# An antibody Fv against the helices and strands of an ABM domain

This site on an ABM domain-containing protein from Bacteroidales mixes charged and greasy surface at close quarters. Arginines, lysines, histidines and acidic residues lie among aliphatic side chains, so a binder has to cover nonpolar patches without stranding the polar groups beside them. Nothing here comes from a binding experiment: structures and outcomes alike are computed predictions.

Target sequence: MIVITRNMKVAKDFTNRVIEDLSHPSAVSKAEGFIRRDVLINRDAEDFDIIKMIIYWENKESLTKWHGSKEHQQGHIERHKQQKESGKEPINRKALNLTIEEYEVVYSLLAE

Starting Fv: VH: EVQLVQSGAEVKKPGESLKISCKGSGYTFAYFYIGWVRQMPGKGLEWMGLIFAYDSTTEYSPSFQGQVTISADKSITTAYLQWSSLKASDTAMYYCARLNVILENAFDSWGQGTLVTVSS VL: DIVMTQTPLSSPVTLGQPASISCRSSQSLQVYIWLSLLSWLQQRPGQPPRLLIYEAAIRASGVPDRFSGSGAGTDFTLKISRVEAEDVGVYYCMQSLTYPLTFGGGTKVEIK

Predicted structure:
Amino acid sequence: MIVITRNMKVAKDFTNRVIEDLSHPSAVSKAEGFIRRDVLINRDAEDFDIIKMIIYWENKESLTKWHGSKEHQQGHIERHKQQKESGKEPINRKALNLTIEEYEVVYSLLAE
Amino acid sequence: EVQLVQSGAEVKKPGESLKISCKGSGYTFAYFYIGWVRQMPGKGLEWMGLIFAYDSTTEYSPSFQGQVTISADKSITTAYLQWSSLKASDTAMYYCARLNVILENAFDSWGQGTLVTVSS
Amino acid sequence: DIVMTQTPLSSPVTLGQPASISCRSSQSLQVYIWLSLLSWLQQRPGQPPRLLIYEAAIRASGVPDRFSGSGAGTDFTLKISRVEAEDVGVYYCMQSLTYPLTFGGGTKVEIK
Repeated sequence: MIVITRNMKVAKDFTNRVIEDLSHPSAVSKAEGFIRRDVLINRDAEDFDIIKMIIYWENKESLTKWHGSKEHQQGHIERHKQQKESGKEPINRKALNLTIEEYEVVYSLLAE
Repeated sequence: EVQLVQSGAEVKKPGESLKISCKGSGYTFAYFYIGWVRQMPGKGLEWMGLIFAYDSTTEYSPSFQGQVTISADKSITTAYLQWSSLKASDTAMYYCARLNVILENAFDSWGQGTLVTVSS
Repeated sequence: DIVMTQTPLSSPVTLGQPASISCRSSQSLQVYIWLSLLSWLQQRPGQPPRLLIYEAAIRASGVPDRFSGSGAGTDFTLKISRVEAEDVGVYYCMQSLTYPLTFGGGTKVEIK
């Protein structure tokens, strides 16, 4: 099991726009080997929020197959179209302080 | 260390066939796409196509569809670019590059290039 | 196909001075309000291309912080804050939104 994290440090006045953008259905939910995607938020700091998007895949092959697929590209095109119709301006990427990490899951303890 | 090592320079005549190689090491070859990029003398970069080494799924640029064949042998961690009949206009530098999907499909490692010269 | 247009074609720069390279796409590369699918490559004379910047603004591993990327949507900029002799070469932008993957025509940075 592979986990990809996208970690963001966002000024408080951008937080809701970022959450709204990440909180939509995606064609990835039908991709073979996709398990789950969570959007997490920490609001403790006074002047920024921490947002994490955590994506779980069964294996690296499934993740790679999806990202290179025409279905993935079509999903990007549809998201762009939706954003243009909303009239909202893009956020300056530097304002997001994005980092990306990959992990292998070595142990899981599940509720009974 | 990630490395892509390409086969050596080729001098060919029009009409001849050619197969050049790109051997990956220092990473799990089957987990990545390998792309082929052409650079004609004094010109920019042109994407030719991709192969997913795991299952050999290919994607070609329309400009190269039917002109070349992209293949891979994951058992020896090698991708190939092949012509059945070379033309003088195929004279160029050919690069292989690893596409990293975590970086939202950026080419994060490049081979040294294979110079192909086609002349009579 | 997405056409990538770079300006200038040639950028002669005095050592230690800044350089700025523009890349414009024929359609938006934006897929989220925080994500544009643009990368920058450097090709030094006689060498293969090297990844500098991905996702418009993230420096690849080992890339000096004098290189910075900015922009979103259709308009992107690569900046070199203080040009060094080793920065001579041709710089390319590339879009990864859809197939065929396409490059800009290149910008030659040279010392004057």

Binder residues carry H: or L: for the heavy or light chain, and residues without a prefix belong to the target. Numbering runs sequentially along each chain rather than following an antibody scheme. Each mutant is made from, and compared with, the best design so far, called the incumbent.

## CDR-L3 and CDR-H1 on the target's helices

L:Leu97→Phe is predicted to leave the Fv binding the target far more tightly. In CDR-L3, the leucine rests against His76 alone, whereas the phenylalanine covers both His76 and Ile77 and gains a backbone hydrogen bond to His76. A broad ring plausibly fits this helical surface better, although L:Ser28 loses touch with His80 and L:Trp34 with Arg6. This mutant becomes the incumbent.

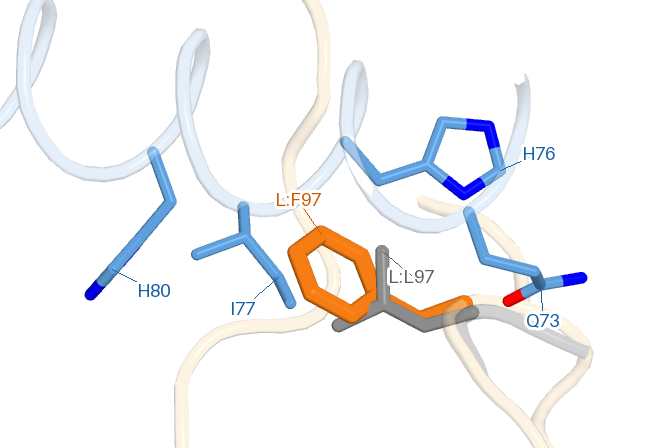
L:Leu97→Phe beside Gln73, His76, Ile77 and His80, with the old side chain gray, the new one orange and target residues blue. Dashes in these pictures mark polar contacts in a single prediction; some don't hold up in repeat predictions, and the text doesn't count them.

Following H:Phe32→Tyr, the modelled complex shows essentially unchanged binding. Either ring in this CDR-H1 position only grazes Thr64, so the added hydroxyl appears to have little to work with. The incumbent stays.

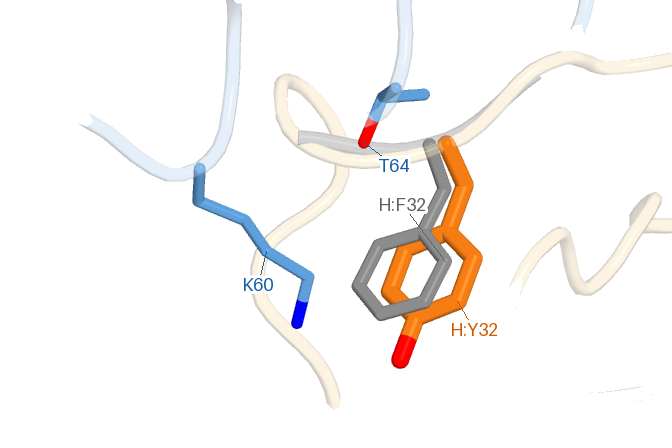
H:Phe32→Tyr with target Lys60 and Thr64.

Variant L:Phe97→Trp, assessed against the target, gives no real change in predicted affinity. The indole keeps the same packing on His76 and Ile77 and the same backbone hydrogen bond. Either aromatic seems able to cover this patch, and phenylalanine is retained.

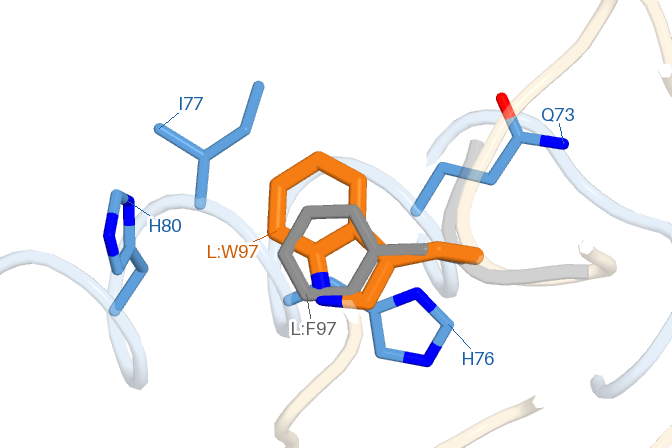
L:Phe97→Trp with target Gln73, His76, Ile77 and His80.

## CDR-L1 and the two CDR3 loops

Introduced into the incumbent, L:Gln30→Thr produces a loss in computed binding. Both side chains lie against Pro90 in a target loop, and the contacts offer no clear explanation for the difference. Glutamine stays in CDR-L1.

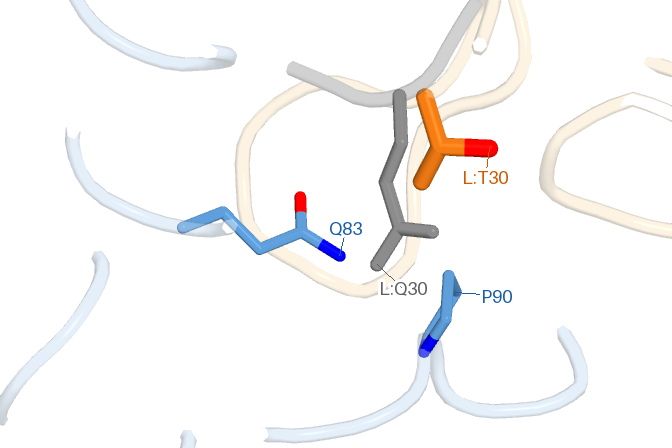
L:Gln30→Thr with target Gln83 and Pro90.

H:Ile102→Val is expected to make the Fv neither tighter nor looser than the incumbent. This CDR-H3 residue still meets Ile4 on a target strand but, one carbon shorter, no longer reaches Leu63. That contact apparently counts for little. Isoleucine is kept.

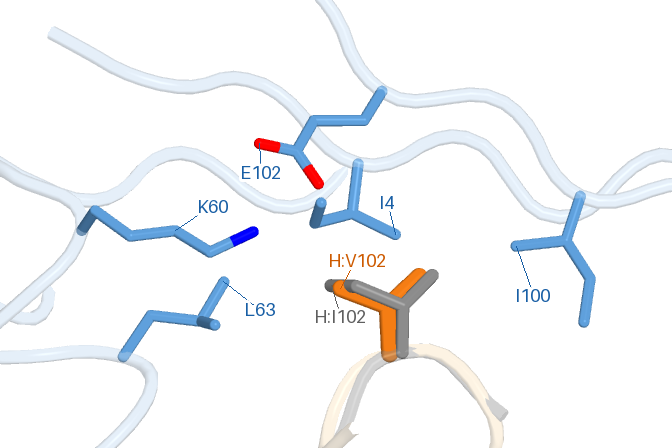
H:Ile102→Val among target Ile4, Leu63, Ile100 and Glu102.

With L:Tyr99→Pro, affinity for the target is predicted to decrease. The CDR-L3 tyrosine touches Gly68 and Gln73, hydrogen bonding to the backbone of the first and, through its own backbone, to the second. Proline, which has neither a hydroxyl nor an amide hydrogen, keeps only the packing on Gln73. Heavy-chain polar contacts with Lys65 and His67 also disappear, and the mutant is set aside.

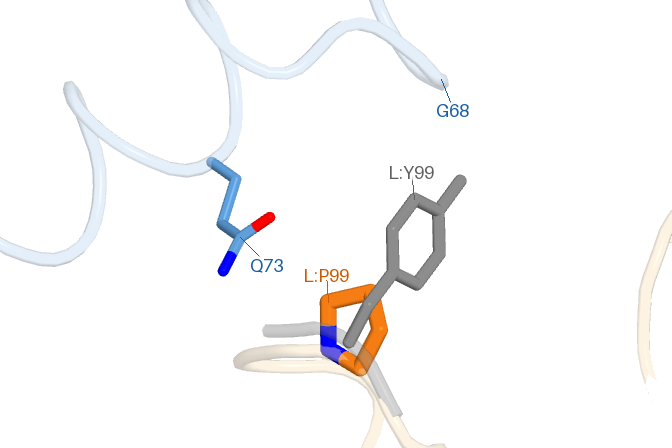
L:Tyr99→Pro with target Gly68 and Gln73.

L:Phe97→Val leaves the Fv binding less tightly in the prediction. Valine preserves the contacts with His76 but falls short of Ile77, as the original leucine does. This suggests that spanning both residues matters, and the incumbent stands.

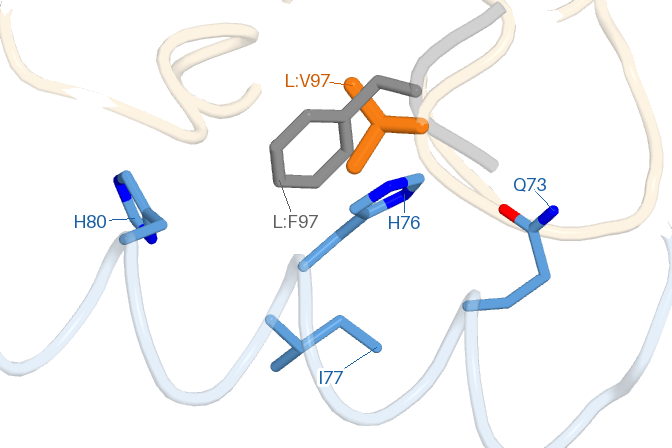
L:Phe97→Val with target Gln73, His76, Ile77 and His80.

## CDR-L2 and the end of CDR-L3

Following L:Ile58→Asn, the complex shows improved predicted binding. The CDR-L2 isoleucine only brushes Arg93 and Leu98, while asparagine forms a hydrogen bond to Arg93. An amide oxygen is probably a better neighbour for the charged guanidinium than a loosely placed hydrocarbon. Elsewhere, the L:Val31 backbone gains a hydrogen bond to Gln83 and H:Thr57 loses one to Lys65. The replacement is carried forward.

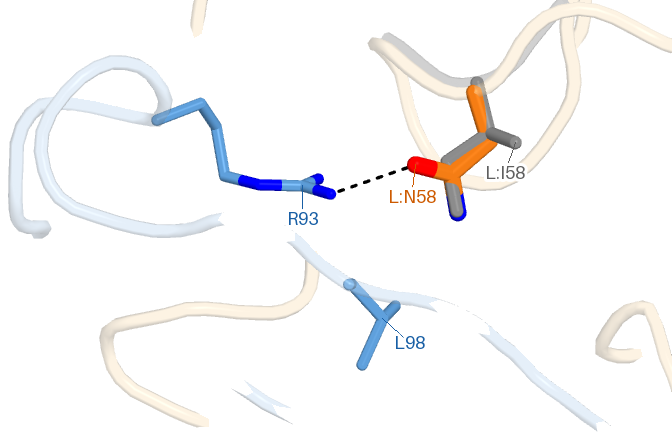
L:Ile58→Asn with target Arg93 and Leu98.

Variant L:Leu101→Tyr, modelled against the target, shows about the same affinity. Neither residue makes a lasting contact with the target from this end of CDR-L3, which may be why the larger ring makes no difference. Leucine remains.

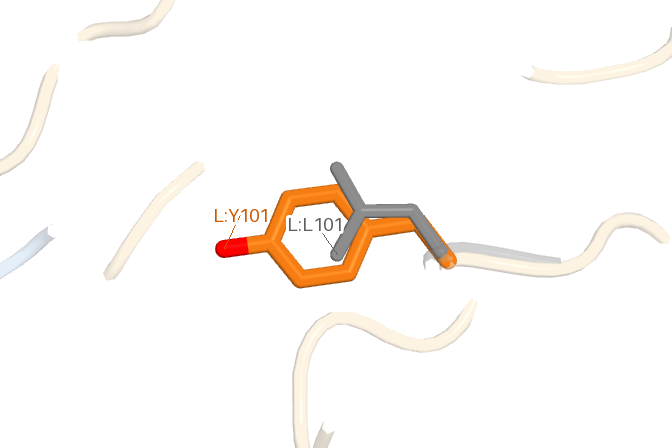
L:Leu101→Tyr, with no target residue near enough to be drawn.

## CDR-L1, CDR-L3 and the heavy-chain contacts

Introduced together into the incumbent, H:Glu104→Ile/L:Tyr32→Arg produce a predicted loss in binding. In CDR-H3, isoleucine gives up the glutamate's salt bridge to Arg6 and finds no stable partner. In CDR-L1, the tyrosine lies against Asp21, Leu22 and Arg79; arginine pairs with Asp21 but loses the other packing and brings positive charge close to Arg37 and Arg79. Either replacement could be responsible, and neither is kept.

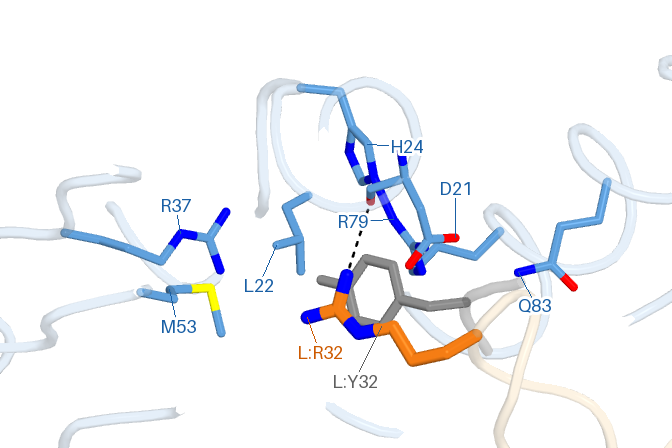
L:Tyr32→Arg among target Asp21, Leu22, Arg37 and Arg79.

L:Ile33→Val makes the Fv, by prediction, neither a tighter nor a looser binder. Valine loses the contact with Arg17 but still touches Asp21, Lys88 and Ile91. The CDR-L1 backbone also keeps its hydrogen bonds to Asp21 and Ile91, which may explain the tolerance. The incumbent is unchanged.

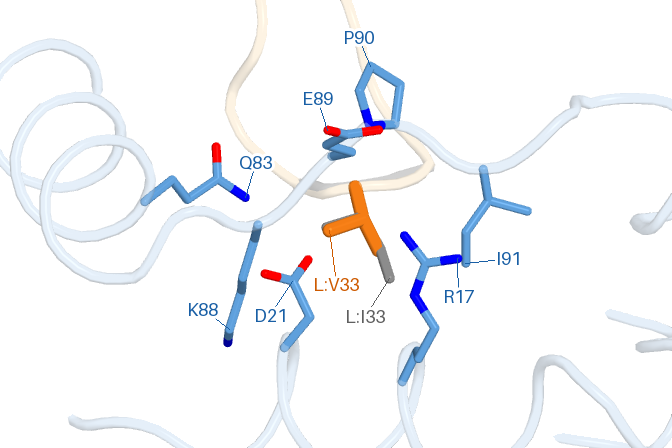
L:Ile33→Val among target Arg17, Asp21, Lys88 and Ile91.

With L:Tyr99→Glu, affinity is expected to fall. Glutamate keeps the Gln73 contacts and forms a salt bridge with Lys70, but both the packing and the hydrogen bond at Gly68 are gone. Proline loses these too, which suggests that the tyrosine's fit at Gly68 is worth more than the new charge pair. Tyrosine stays.

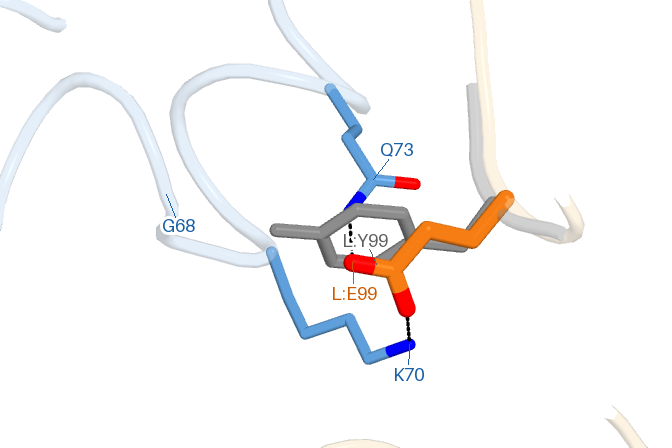
L:Tyr99→Glu with target Gly68, Lys70 and Gln73.

H:Phe52→Gly/L:Tyr32→Asp is predicted to leave the Fv binding far less tightly. Glycine removes the CDR-H2 ring that lies across Glu61, Thr64 and Lys65, and the nearby salt bridge from H:Asp55 to Lys65 is lost as well. Aspartate trades the tyrosine's packing for a salt bridge to Arg79, while sitting close to the like charge of Asp21. The two effects cannot be separated, and the pair is dropped.

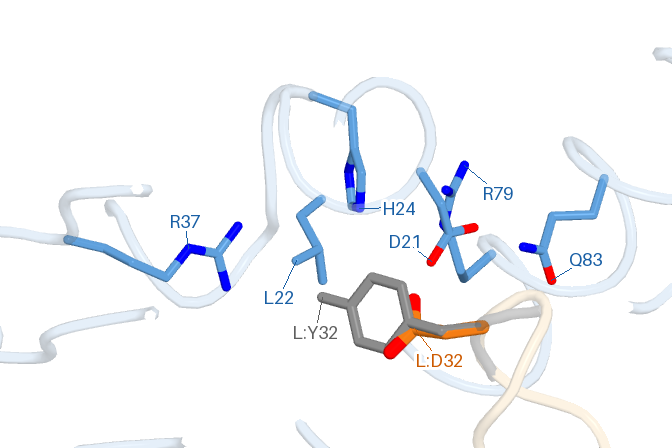
L:Tyr32→Asp among target Asp21, Leu22, Arg37 and Arg79.

## CDR-L3 along Gln73 to His80

Following L:Phe97→Glu, the modelled complex shows impaired binding. Glutamate holds on to His76 and adds packing and a hydrogen bond at His80, but it loses Ile77. Polar contacts apparently do not make up for a ring over that nonpolar side chain, and the incumbent stays.

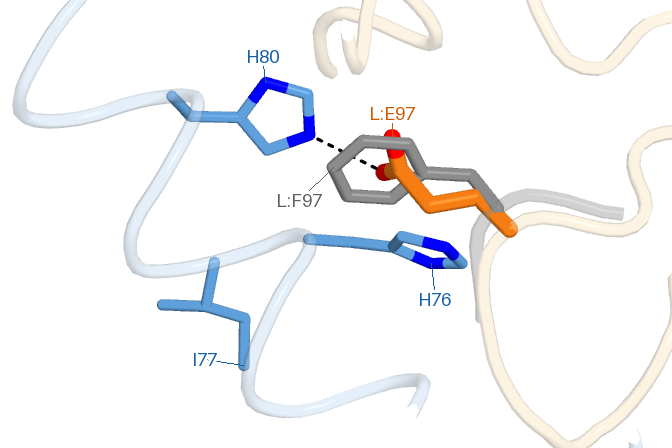
L:Phe97→Glu with target His76, Ile77 and His80.

Variant L:Phe97→Trp/L:Thr98→Ile gives a gain in computed affinity. Tryptophan now reaches His80 as well as His76 and Ile77, while isoleucine packs against Gln73 in place of the threonine's hydrogen bond. Tryptophan alone makes no difference in an earlier incumbent, but isoleucine is never tested alone, so the gain belongs to the pair, perhaps through broader coverage of the helix. Both replacements are carried forward.

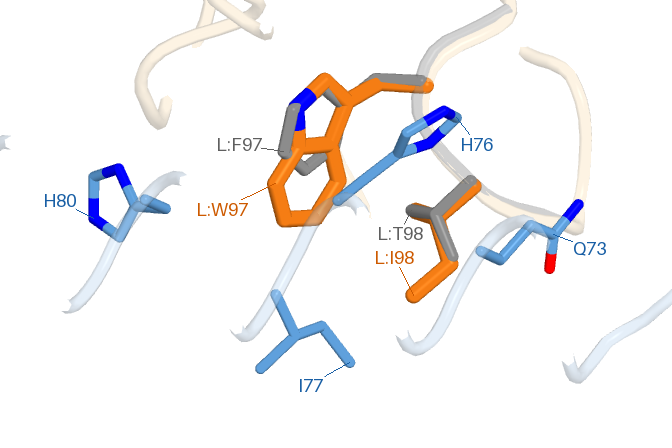
L:Phe97→Trp/L:Thr98→Ile with target Gln73, His76, Ile77 and His80.

## The light chain at Asp21 and Arg93

Introduced into the incumbent, L:Tyr32→Glu produces a large loss in predicted binding. The tyrosine's packing on Asp21, Leu22 and Arg79 shrinks to a glancing contact with Arg79. The Fv also shifts on the target, and H:Ile102 loses its contacts with Ile4 and Arg6. This single replacement supports what the two double mutants at this position suggest: a neutral ring seems to suit these mixed surroundings better than a charge. Tyrosine is retained.

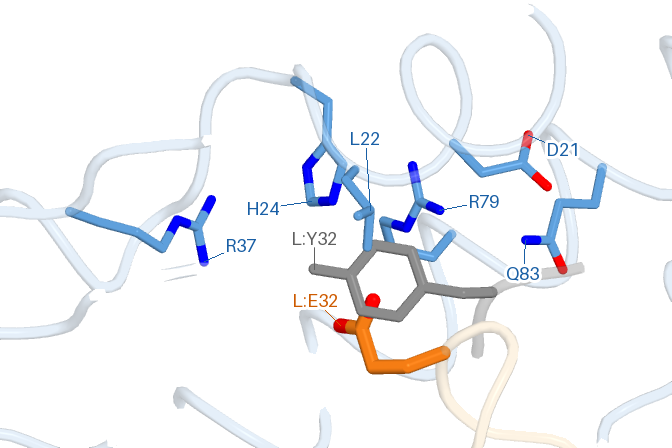
L:Tyr32→Glu among target Asp21, Leu22, Arg37 and Arg79.

L:Ile33→Tyr/L:Asn58→Phe is expected to make the Fv a looser binder than the incumbent. Tyrosine keeps the backbone hydrogen bonds but leaves Arg17 and Val18 for Gln83 and Lys88, adding a hydrogen bond to Ser86. Phenylalanine lies against Arg93 and Leu98 without the asparagine's hydrogen bond. The result fits a preference for a polar partner at Arg93, although either replacement may be at fault. Neither is adopted.

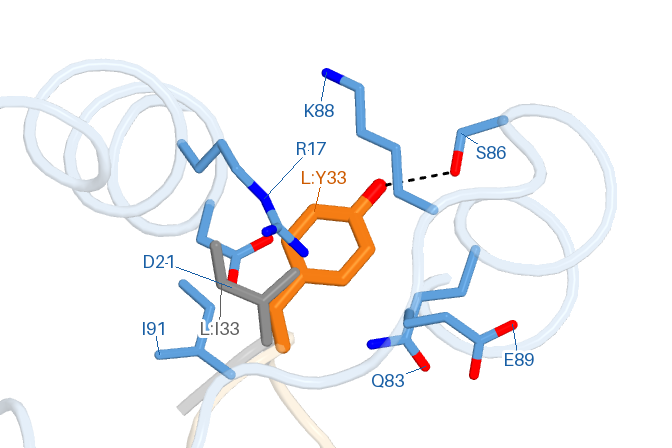
L:Ile33→Tyr among target Arg17, Asp21, Gln83, Ser86, Lys88 and Ile91.

## The interface as a whole

The best design is the starting Fv with L:Ile58→Asn/L:Leu97→Trp/L:Thr98→Ile. It is predicted to bind far better than the start, with a confidently modelled interface.

Final Fv: VH: EVQLVQSGAEVKKPGESLKISCKGSGYTFAYFYIGWVRQMPGKGLEWMGLIFAYDSTTEYSPSFQGQVTISADKSITTAYLQWSSLKASDTAMYYCARLNVILENAFDSWGQGTLVTVSS VL: DIVMTQTPLSSPVTLGQPASISCRSSQSLQVYIWLSLLSWLQQRPGQPPRLLIYEAANRASGVPDRFSGSGAGTDFTLKISRVEAEDVGVYYCMQSWIYPLTFGGGTKVEIK

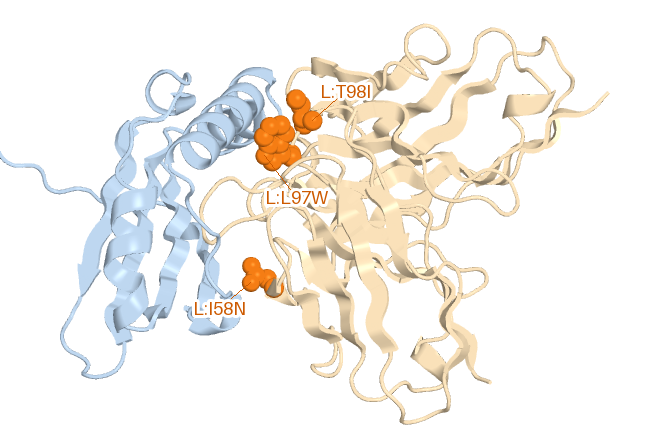
The final complex, with the target pale blue, the binder pale orange and side chains that differ from the start as orange spheres.

The predictions favor aromatic rings at three light-chain positions: L:Phe97 or L:Trp97 across His76 and Ile77, L:Tyr99 at Gly68 and Gln73, and L:Tyr32 among Asp21, Leu22 and Arg79. They also favor pairing L:Trp97 with L:Ile98, a hydrogen-bonding L:Asn58 beside Arg93, and L:Gln30 over threonine. L:Trp34 against Met8, Leu22 and Met53, H:Phe52 on the helix around Thr64, and H:Glu104 at Arg6 also carry the modelled interface, although no mutant isolates their contributions.

Valine is tolerated in place of H:Ile102 or L:Ile33, as is tyrosine in place of H:Phe32 or L:Leu101. The changes to avoid are smaller aliphatic residues at L:97, proline at L:99, and charged residues in place of any of the three rings, even where the charge gains a salt bridge or a hydrogen bond.